Client: The target is a lysozyme from Pseudomonadota, possibly just one domain of it: MSESIRIATPLTKLSEGLRLRSYVCPAGKLTIGYGHTGYDVTPGLTITQERADALLEADLAKALAGVRKYVHVPLTAQQEAALVDFVFNLGAERLRTSTLLRLLNSGNYASVSTQLPRWVYGEVNGKAKRLPGLIVRRRANVAMWETRS

The starting design is a 76-residue minibinder: DIERMLEAFSELFSVLDPDQALFIVSSYLDQASDRAEVRTAFRAILRELGESDDPEKRRVYREFAAYYDRYFADDR

Here is the predicted structure of the unmutated complex.
Amino acid sequence: MSESIRIATPLTKLSEGLRLRSYVCPAGKLTIGYGHTGYDVTPGLTITQERADALLEADLAKALAGVRKYVHVPLTAQQEAALVDFVFNLGAERLRTSTLLRLLNSGNYASVSTQLPRWVYGEVNGKAKRLPGLIVRRRANVAMWETRS
Amino acid sequence: DIERMLEAFSELFSVLDPDQALFIVSSYLDQASDRAEVRTAFRAILRELGESDDPEKRRVYREFAAYYDRYFADDR
């Protein structure tokens, strides 16, 4: 397991929570474990804690692959973990097209701390709303980004 | 689930600067609605910090303990 995945894991667990029986998330997707979605999630599915952990590790590995594909400058393990959680939550396409990525790839590491707080919107009743859970999560991503190892 | 939350908090203190870990943990605790659950989480964090061999974690322990005492002063 990558060091950045090990570091991201507790934060992602806190933010996603755990459900061992499938449910429909607010976005209308069948969801299980720590925010896992996909064709493998069916109505009424139940999984073990062990399976939930395995799904999380795999989903974090996909997020890490996205980070490493698009970030072209050196990162500490903690900086990488912050972006892994960001990509896990929002997707690699959002990172790819972001001002955050453009500034980071130009060597502007400090800008990541000011860009992350912008990513706090979700859809509520068809409208974009700032969500308290996302505000806290972005604050945690900033804290992780700024940690000295 | 309080046990899973405490396990995640403990892991954060193992991988981050203690001040940053405390900031993250406090941010999540501020969202909790159950005062007894918050007290339990604070006590678990205090135990983790106070039993550590890491001098930085013991420094953070003293600051957090003072905050805890004031936060729960009305519950006596």

Where do they meet?

Consultant: Mostly along two helical stretches of the target. The binder's first helix lies against target Ile7, Pro10 and Leu14. Its second covers target Val136, Arg139, Ala140 and Ala143, and the loop between them reaches target Met144, Thr147 and Arg148. All structures and binding changes here come from computer prediction, not measurement.

Client: Does F23R with S27D, both in the second helix, help or hurt?

Consultant: It is predicted to help. Binder Phe23 lies against target Arg139 and Ala143; Arg23 keeps Ala143 and adds a salt bridge to target Glu146. Binder Ser27 grazes target Val136, while Asp27 also brushes Arg139. Matching the target's charges probably explains the gain, though neither replacement is isolated. Both carry forward.

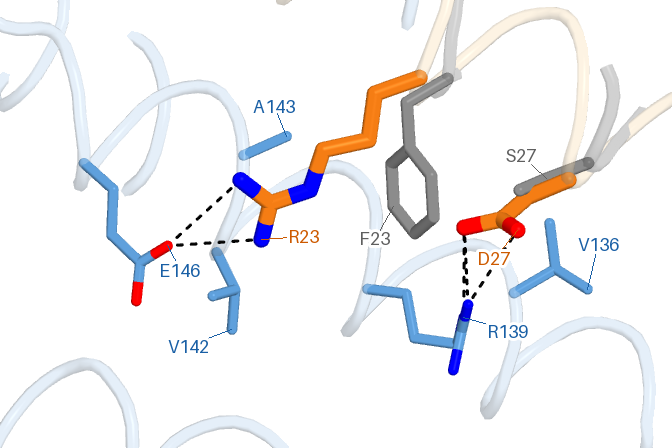
F23R and S27D beside target Arg139, Ala143 and Glu146, with old side chains gray, new ones orange and target residues blue. Here and below, any dashes link polar atoms that lie close in one sampled model; the discussion ignores those that don't recur across predictions.

Client: Tell me whether A8Q with Q20A improves affinity.

Consultant: Yes, predicted affinity improves, and both carry forward. In the first helix, Ala8 touches target Leu14, while the longer Gln8 also reaches Pro10 and Lys13. In the second, Ala20 gives up Gln20's hydrogen bonds to target Thr147 and the Ala143 backbone but still rests on Thr147. Binder Leu16 and Asp17 gain contacts with that threonine, so the smaller side chain may let the loop settle closer.

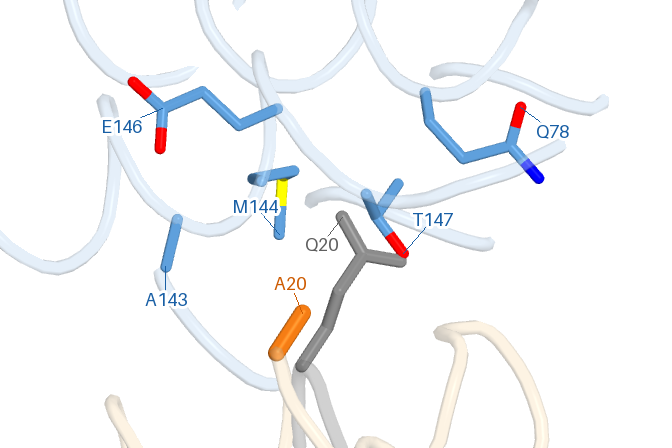
Q20A near target Ala143 and Thr147.

Client: How does binding shift, if at all, with E11R and Y28F?

Consultant: It shifts sharply downward in the prediction, so neither is kept. In the best design so far, binder Glu11 rests on target Pro10, and Tyr28 sits among target Leu11, Leu14 and Val136, hydrogen bonding to Ser15. The variant has no reliable placement, so its contacts cannot say which replacement is responsible.

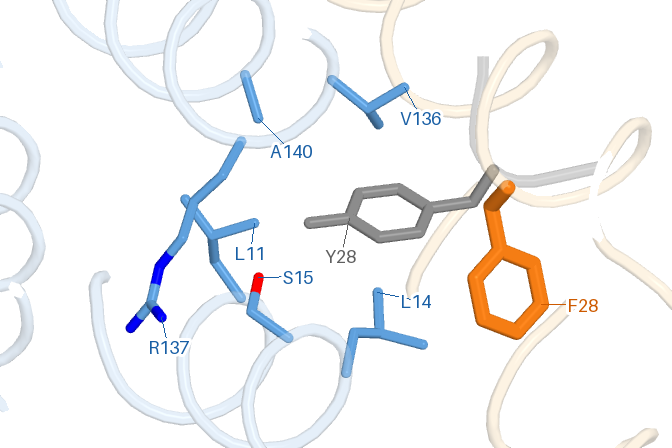
Y28F laid onto the earlier design's pose, near target Leu11, Leu14, Ser15 and Val136.

Client: Does Y28F with Y67K help or hurt?

Consultant: It helps, by prediction, and both stay. Binder Phe28 loses the hydrogen bond to target Ser15 but nestles against it, along with Leu11, Leu14 and Val136. This largely nonpolar patch seems not to need a hydroxyl. Position 67, in the fourth helix, has no lasting target contact either way. The result also casts suspicion on Arg11 in the previous design.

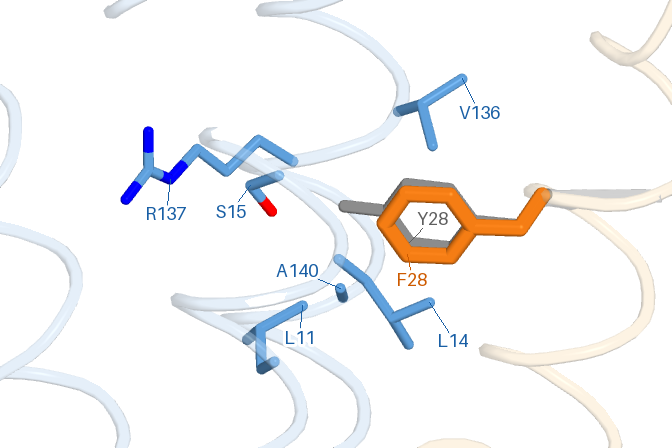
Y28F among target Leu11, Leu14, Ser15 and Val136.

Client: Does A41M, in the third helix, improve affinity?

Consultant: Yes, computed affinity improves, and this becomes the best design so far. Neither Ala41 nor Met41 holds a contact with the target, so the interface doesn't explain the gain. An effect on the binder's own fold is possible, but that is a guess.

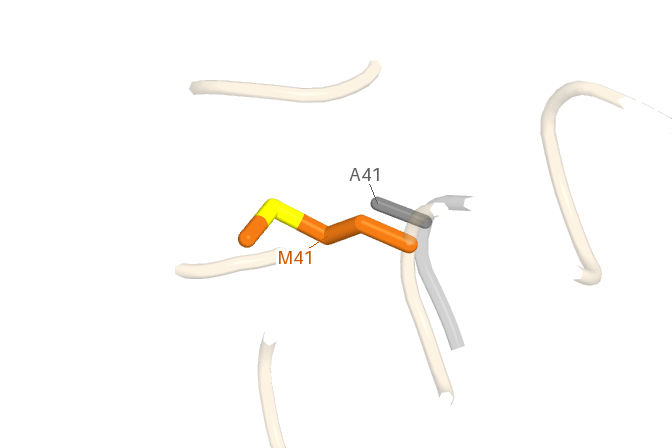
A41M, with no target residue close enough to be drawn.

Client: How does binding shift with E11R and T40Q?

Consultant: Far downward, as modelled, and both are dropped. No dependable pose emerges. Binder Thr40, in the third helix, has no regular target contact to lose, whereas Glu11 lies on target Pro10. Arg11 is common to both designs without a pose, perhaps because its positive charge suits poorly a stretch that carries target Arg6 and Lys13.

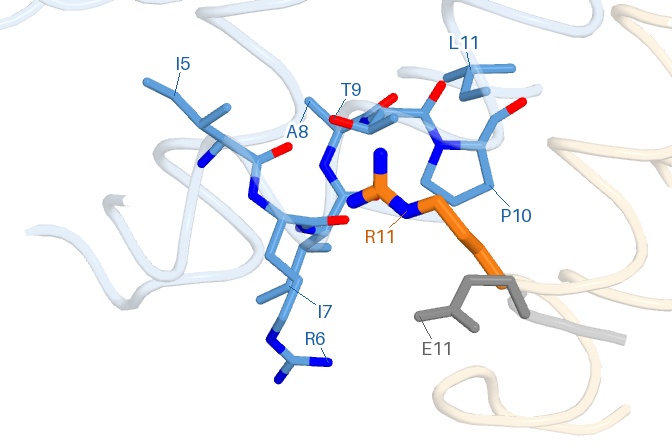
E11R laid onto the earlier design's pose, near target Arg6, Ile7 and Pro10.

Client: Do R4D and F64M help or hurt?

Consultant: They are predicted to hurt badly and are not kept. Early in the first helix, Arg4 lies along target Leu18 and hydrogen bonds to Gln49. The short Asp4 does neither, merely skimming target Tyr34, and binder Phe28 loses target Ser15. Position 64, in the fourth helix, stays off the interface, so the loss of arginine's reach is the more visible explanation.

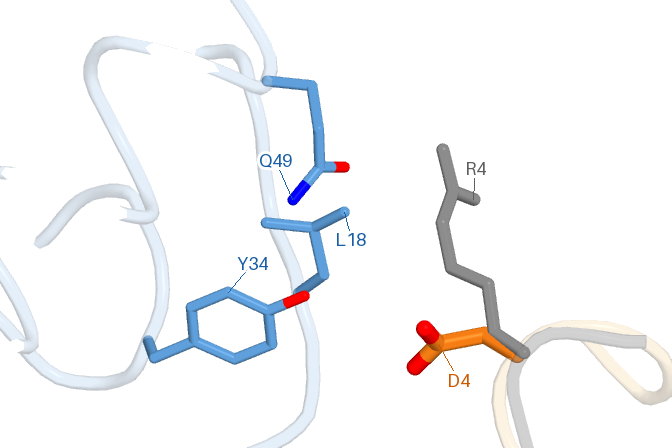
R4D near target Leu18, Tyr34 and Gln49.

Client: Can you say whether R4E with I24V improves affinity?

Consultant: No, expected affinity drops steeply, with no trustworthy pose, and both are discarded. Glu4 reverses the charge of the residue that holds target Leu18 and Gln49. Val24 shortens the second-helix isoleucine that covers target Ala140 and Ala143. Either could contribute.

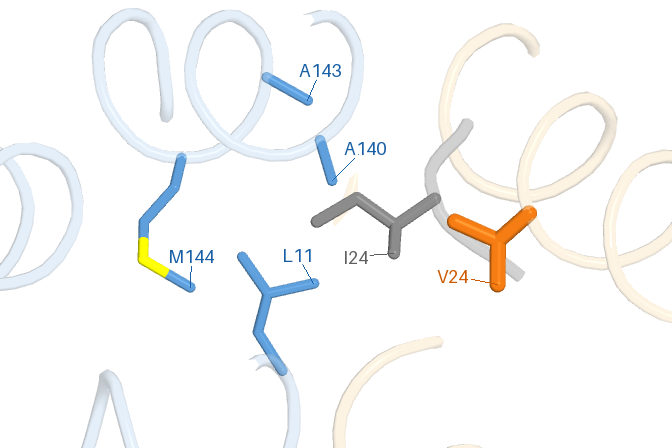
I24V laid onto the earlier design's pose, near target Ala140 and Ala143.

Client: Which way does binding shift with F9E and E56M?

Consultant: Strongly downward in the prediction, so neither stays. Binder Phe9 packs against target Leu14, but Glu9 sits against target Gly133 and hydrogen bonds to its backbone, with the binder in a different pose. In the fourth helix, Met56 loses Glu56's salt bridge to target Arg148. A charge probably cannot stand in for that nonpolar contact, though the lost bridge may matter too.

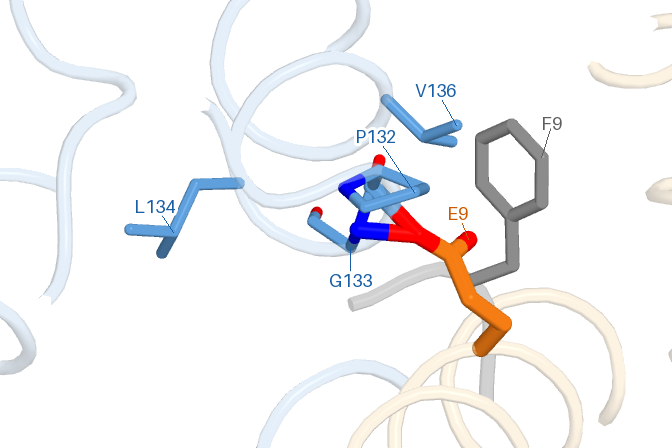
F9E near target Gly133 and Val136, with the old binder laid onto the new pose.

Client: Does D27S with R59K help or hurt?

Consultant: It hurts a great deal, by prediction, and is set aside. In the best design so far, binder Asp27 now forms a salt bridge with target Arg139; Ser27 only grazes Arg139 and Val136. In the fourth helix, Arg59 sits near the like-charged target Arg148, while Lys59 has no stable contact. Easing that repulsion should do little harm, so I suspect the missing bridge.

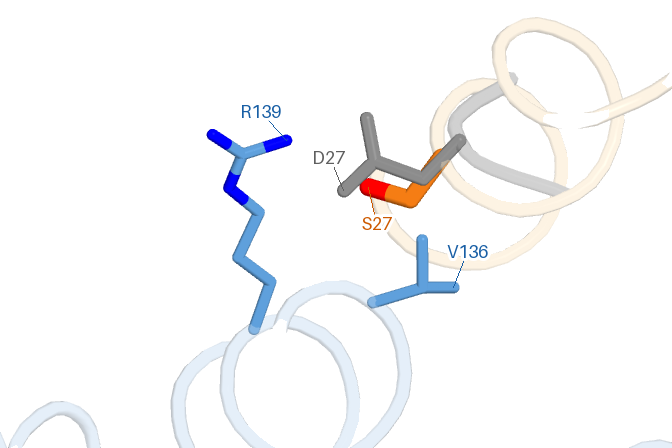
D27S beside target Val136 and Arg139.

Client: Does affinity improve with E11Y and I24V?

Consultant: No, modelled affinity drops a long way, and neither is kept. Binder Tyr11 rests on target Pro10 just as Glu11 does, but without the negative charge. Val24 keeps target Ala140 and loses Ala143, although binder Asp17 gains packing against target Thr147. Valine looks too short to span both alanines, and the change at 11 may add to the cost.

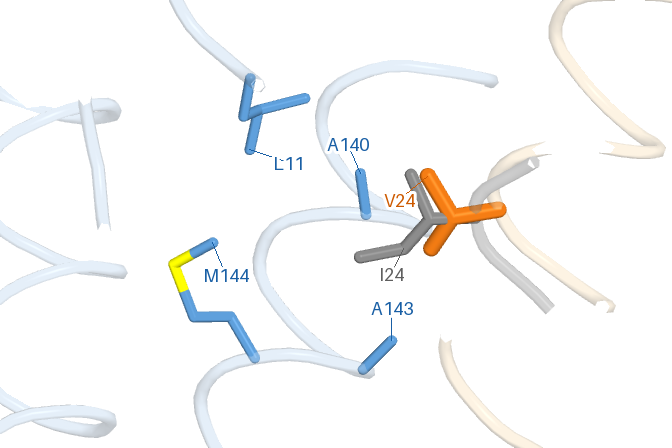
I24V near target Ala140 and Ala143.

Client: How does binding shift with I24V and D27A?

Consultant: It is predicted to shift downward, so both go. Binder Val24 again misses target Ala143, and Ala27 touches target Arg139 but cannot form the salt bridge. Binder Val15 picks up target Arg6, and Leu16 trades target Thr147 for Ile7 and Gln78. Binder Asp17 loses hydrogen bonds at target Thr147 and Arg148. The milder drop suggests that valine alone doesn't account for the previous result.

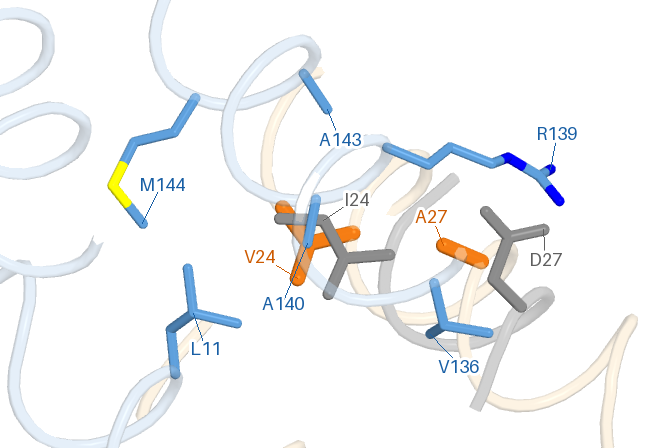
I24V and D27A near target Arg139, Ala140 and Ala143.

Client: Do R4L and L16I help or hurt?

Consultant: They hurt severely in the prediction and are left behind. Binder Leu4 touches target Gly17 in place of Leu18 and Gln49, and its side chain cannot hydrogen bond. In the loop, Leu16 spans target Met144 and Thr147, whereas Ile16 meets Met144 and Gln78. Binder Asp17 loses hydrogen bonds at target Thr147 and Arg148, and its new contacts with Gln78 and Thr147 apparently don't compensate, nor does binder Ile24 reaching target Met144.

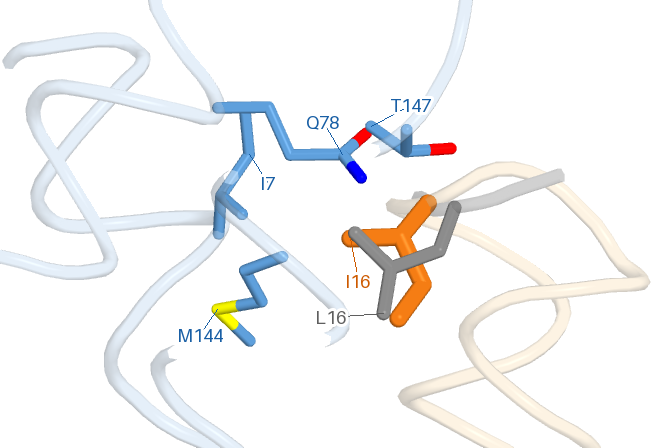
L16I among target Gln78, Met144 and Thr147.

Client: Tell me whether L16F with E56S improves affinity.

Consultant: No, predicted affinity falls heavily, and neither carries forward. Binder Phe16 keeps target Met144 but exchanges Thr147 for Ala143, and Ser56 loses the salt bridge to target Arg148. Binder Gln31 gains a hydrogen bond to the target Gly133 backbone, but binder Met5 and Gln8 come off target Leu14, and Gln8 off Pro10. The bulky ring may be tilting the first helix away.

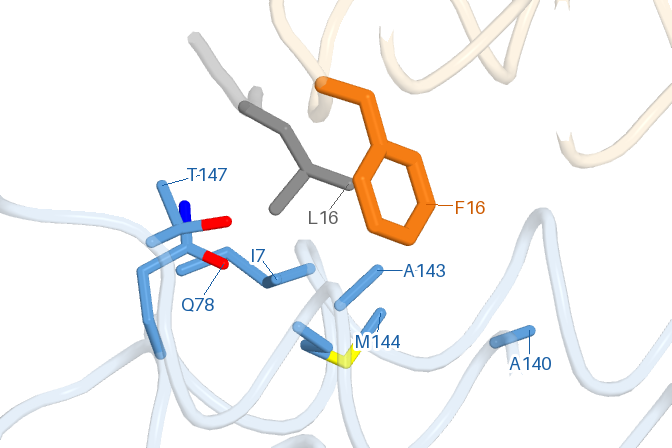
L16F near target Ala143, Met144 and Thr147.

Client: How does binding shift with A20Q and F28Y?

Consultant: Downward, as computed, so Ala20 and Phe28 stay. These replacements restore starting residues without their earlier hydrogen bonds. Binder Gln20 simply rests on target Thr147, as alanine does. Tyr28 keeps target Leu14 and Val136 but loses Leu11 and Ser15, suggesting that the plain ring fits more snugly here.

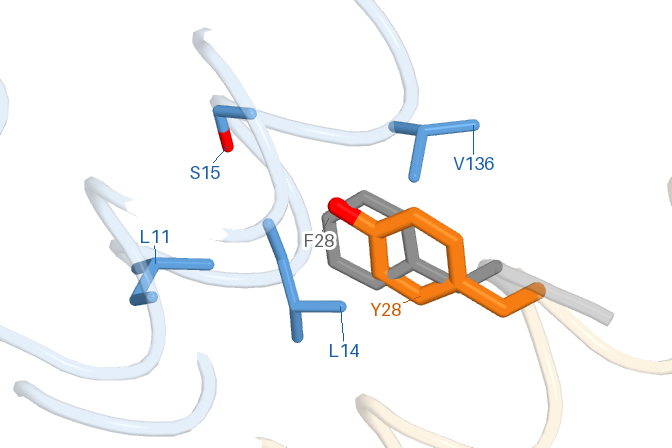
F28Y among target Leu11, Leu14, Ser15 and Val136.

Client: Does L16I alone help or hurt?

Consultant: It is expected to hurt and is not kept. Binder Ile16 now holds target Thr147 but loses Met144. In both designs containing it, isoleucine reaches just one of the residues that leucine spans. The two are equal in size, so branching next to the backbone is the likely problem.

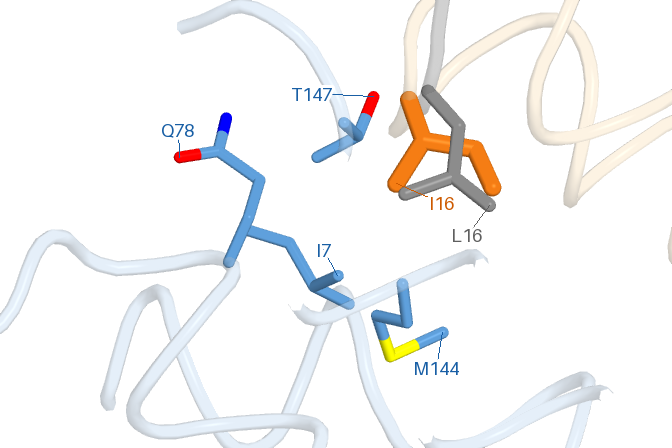
L16I near target Met144 and Thr147.

Client: Does Q8V with F28Q improve affinity?

Consultant: No, modelled affinity drops, and both are dropped. Binder Val8 keeps Gln8's contacts with target Pro10, Lys13 and Leu14. Gln28 retains only target Leu14, giving up Leu11, Ser15 and Val136. That points to position 28, where a flexible polar chain seems a poor substitute for the ring.

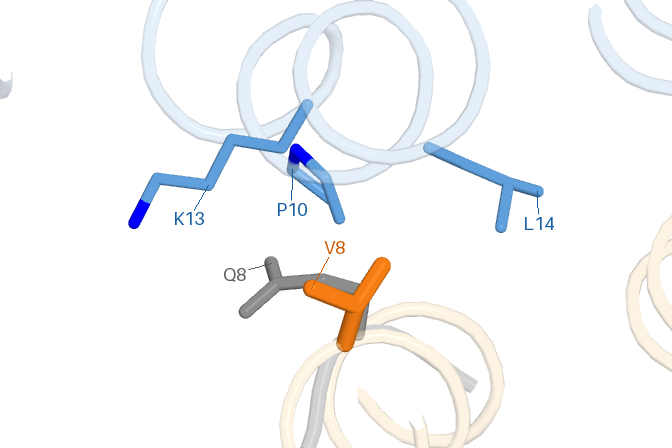
Q8V beside target Pro10, Lys13 and Leu14.

Client: How does binding shift with L16Q and D27R?

Consultant: Far downward, by prediction, with no credible pose, so neither stays. Gln16 puts a polar group where binder Leu16 covers target Met144 and Thr147. Arg27 puts a positive charge where binder Asp27 pairs with target Arg139. Both are plausible causes.

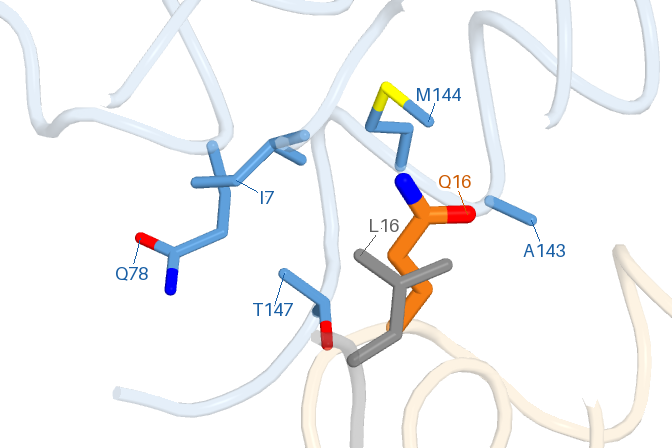
L16Q laid onto the earlier design's pose, near target Met144 and Thr147.

Client: Which design comes out best overall?

Consultant: The one carrying A8Q, Q20A, F23R, S27D, Y28F, A41M and Y67K. It is predicted to bind far better than the start, with a confidently modelled interface.

Its sequence is: DIERMLEQFSELFSVLDPDAALRIVSDFLDQASDRAEVRTMFRAILRELGESDDPEKRRVYREFAAKYDRYFADDR

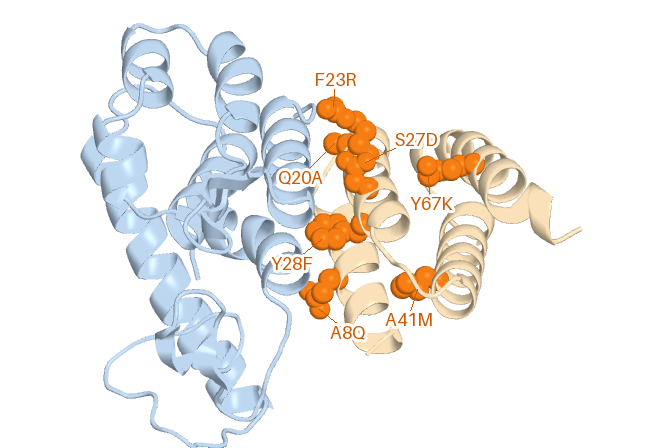
The whole final complex, with the target pale blue, the binder pale orange and side chains that differ from the start as orange spheres.

Client: What does this target want from a binder?

Consultant: The predictions favor closely fitted nonpolar contacts bordered by complementary charges. The binder's Phe9 and Phe28 cover target Leu14, with Phe28 also reaching Leu11 and Val136. Binder Ile24 spans target Ala140 and Ala143, and Leu16 spans target Met144 and Thr147. Small Ala20 appears to leave room for binder Asp17 to hydrogen bond at Thr147, while Gln8 extends the first helix's coverage.

Around these, they favor binder Arg4 reaching target Leu18 and Gln49, Glu11 over target Pro10, Arg23 facing target Glu146, and Asp27 facing target Arg139. The acidic binder residues Asp17, Asp19 and Glu56 all pair with target Arg148.

They disfavor shortening binder residue 4 or 24, reshaping Leu16, putting polar side chains at 9 or 28, and removing the negative charge at 11, 27 or 56. Most of this is inferred from paired replacements. Only the predicted loss from L16I and the unexplained gain from A41M come from single ones.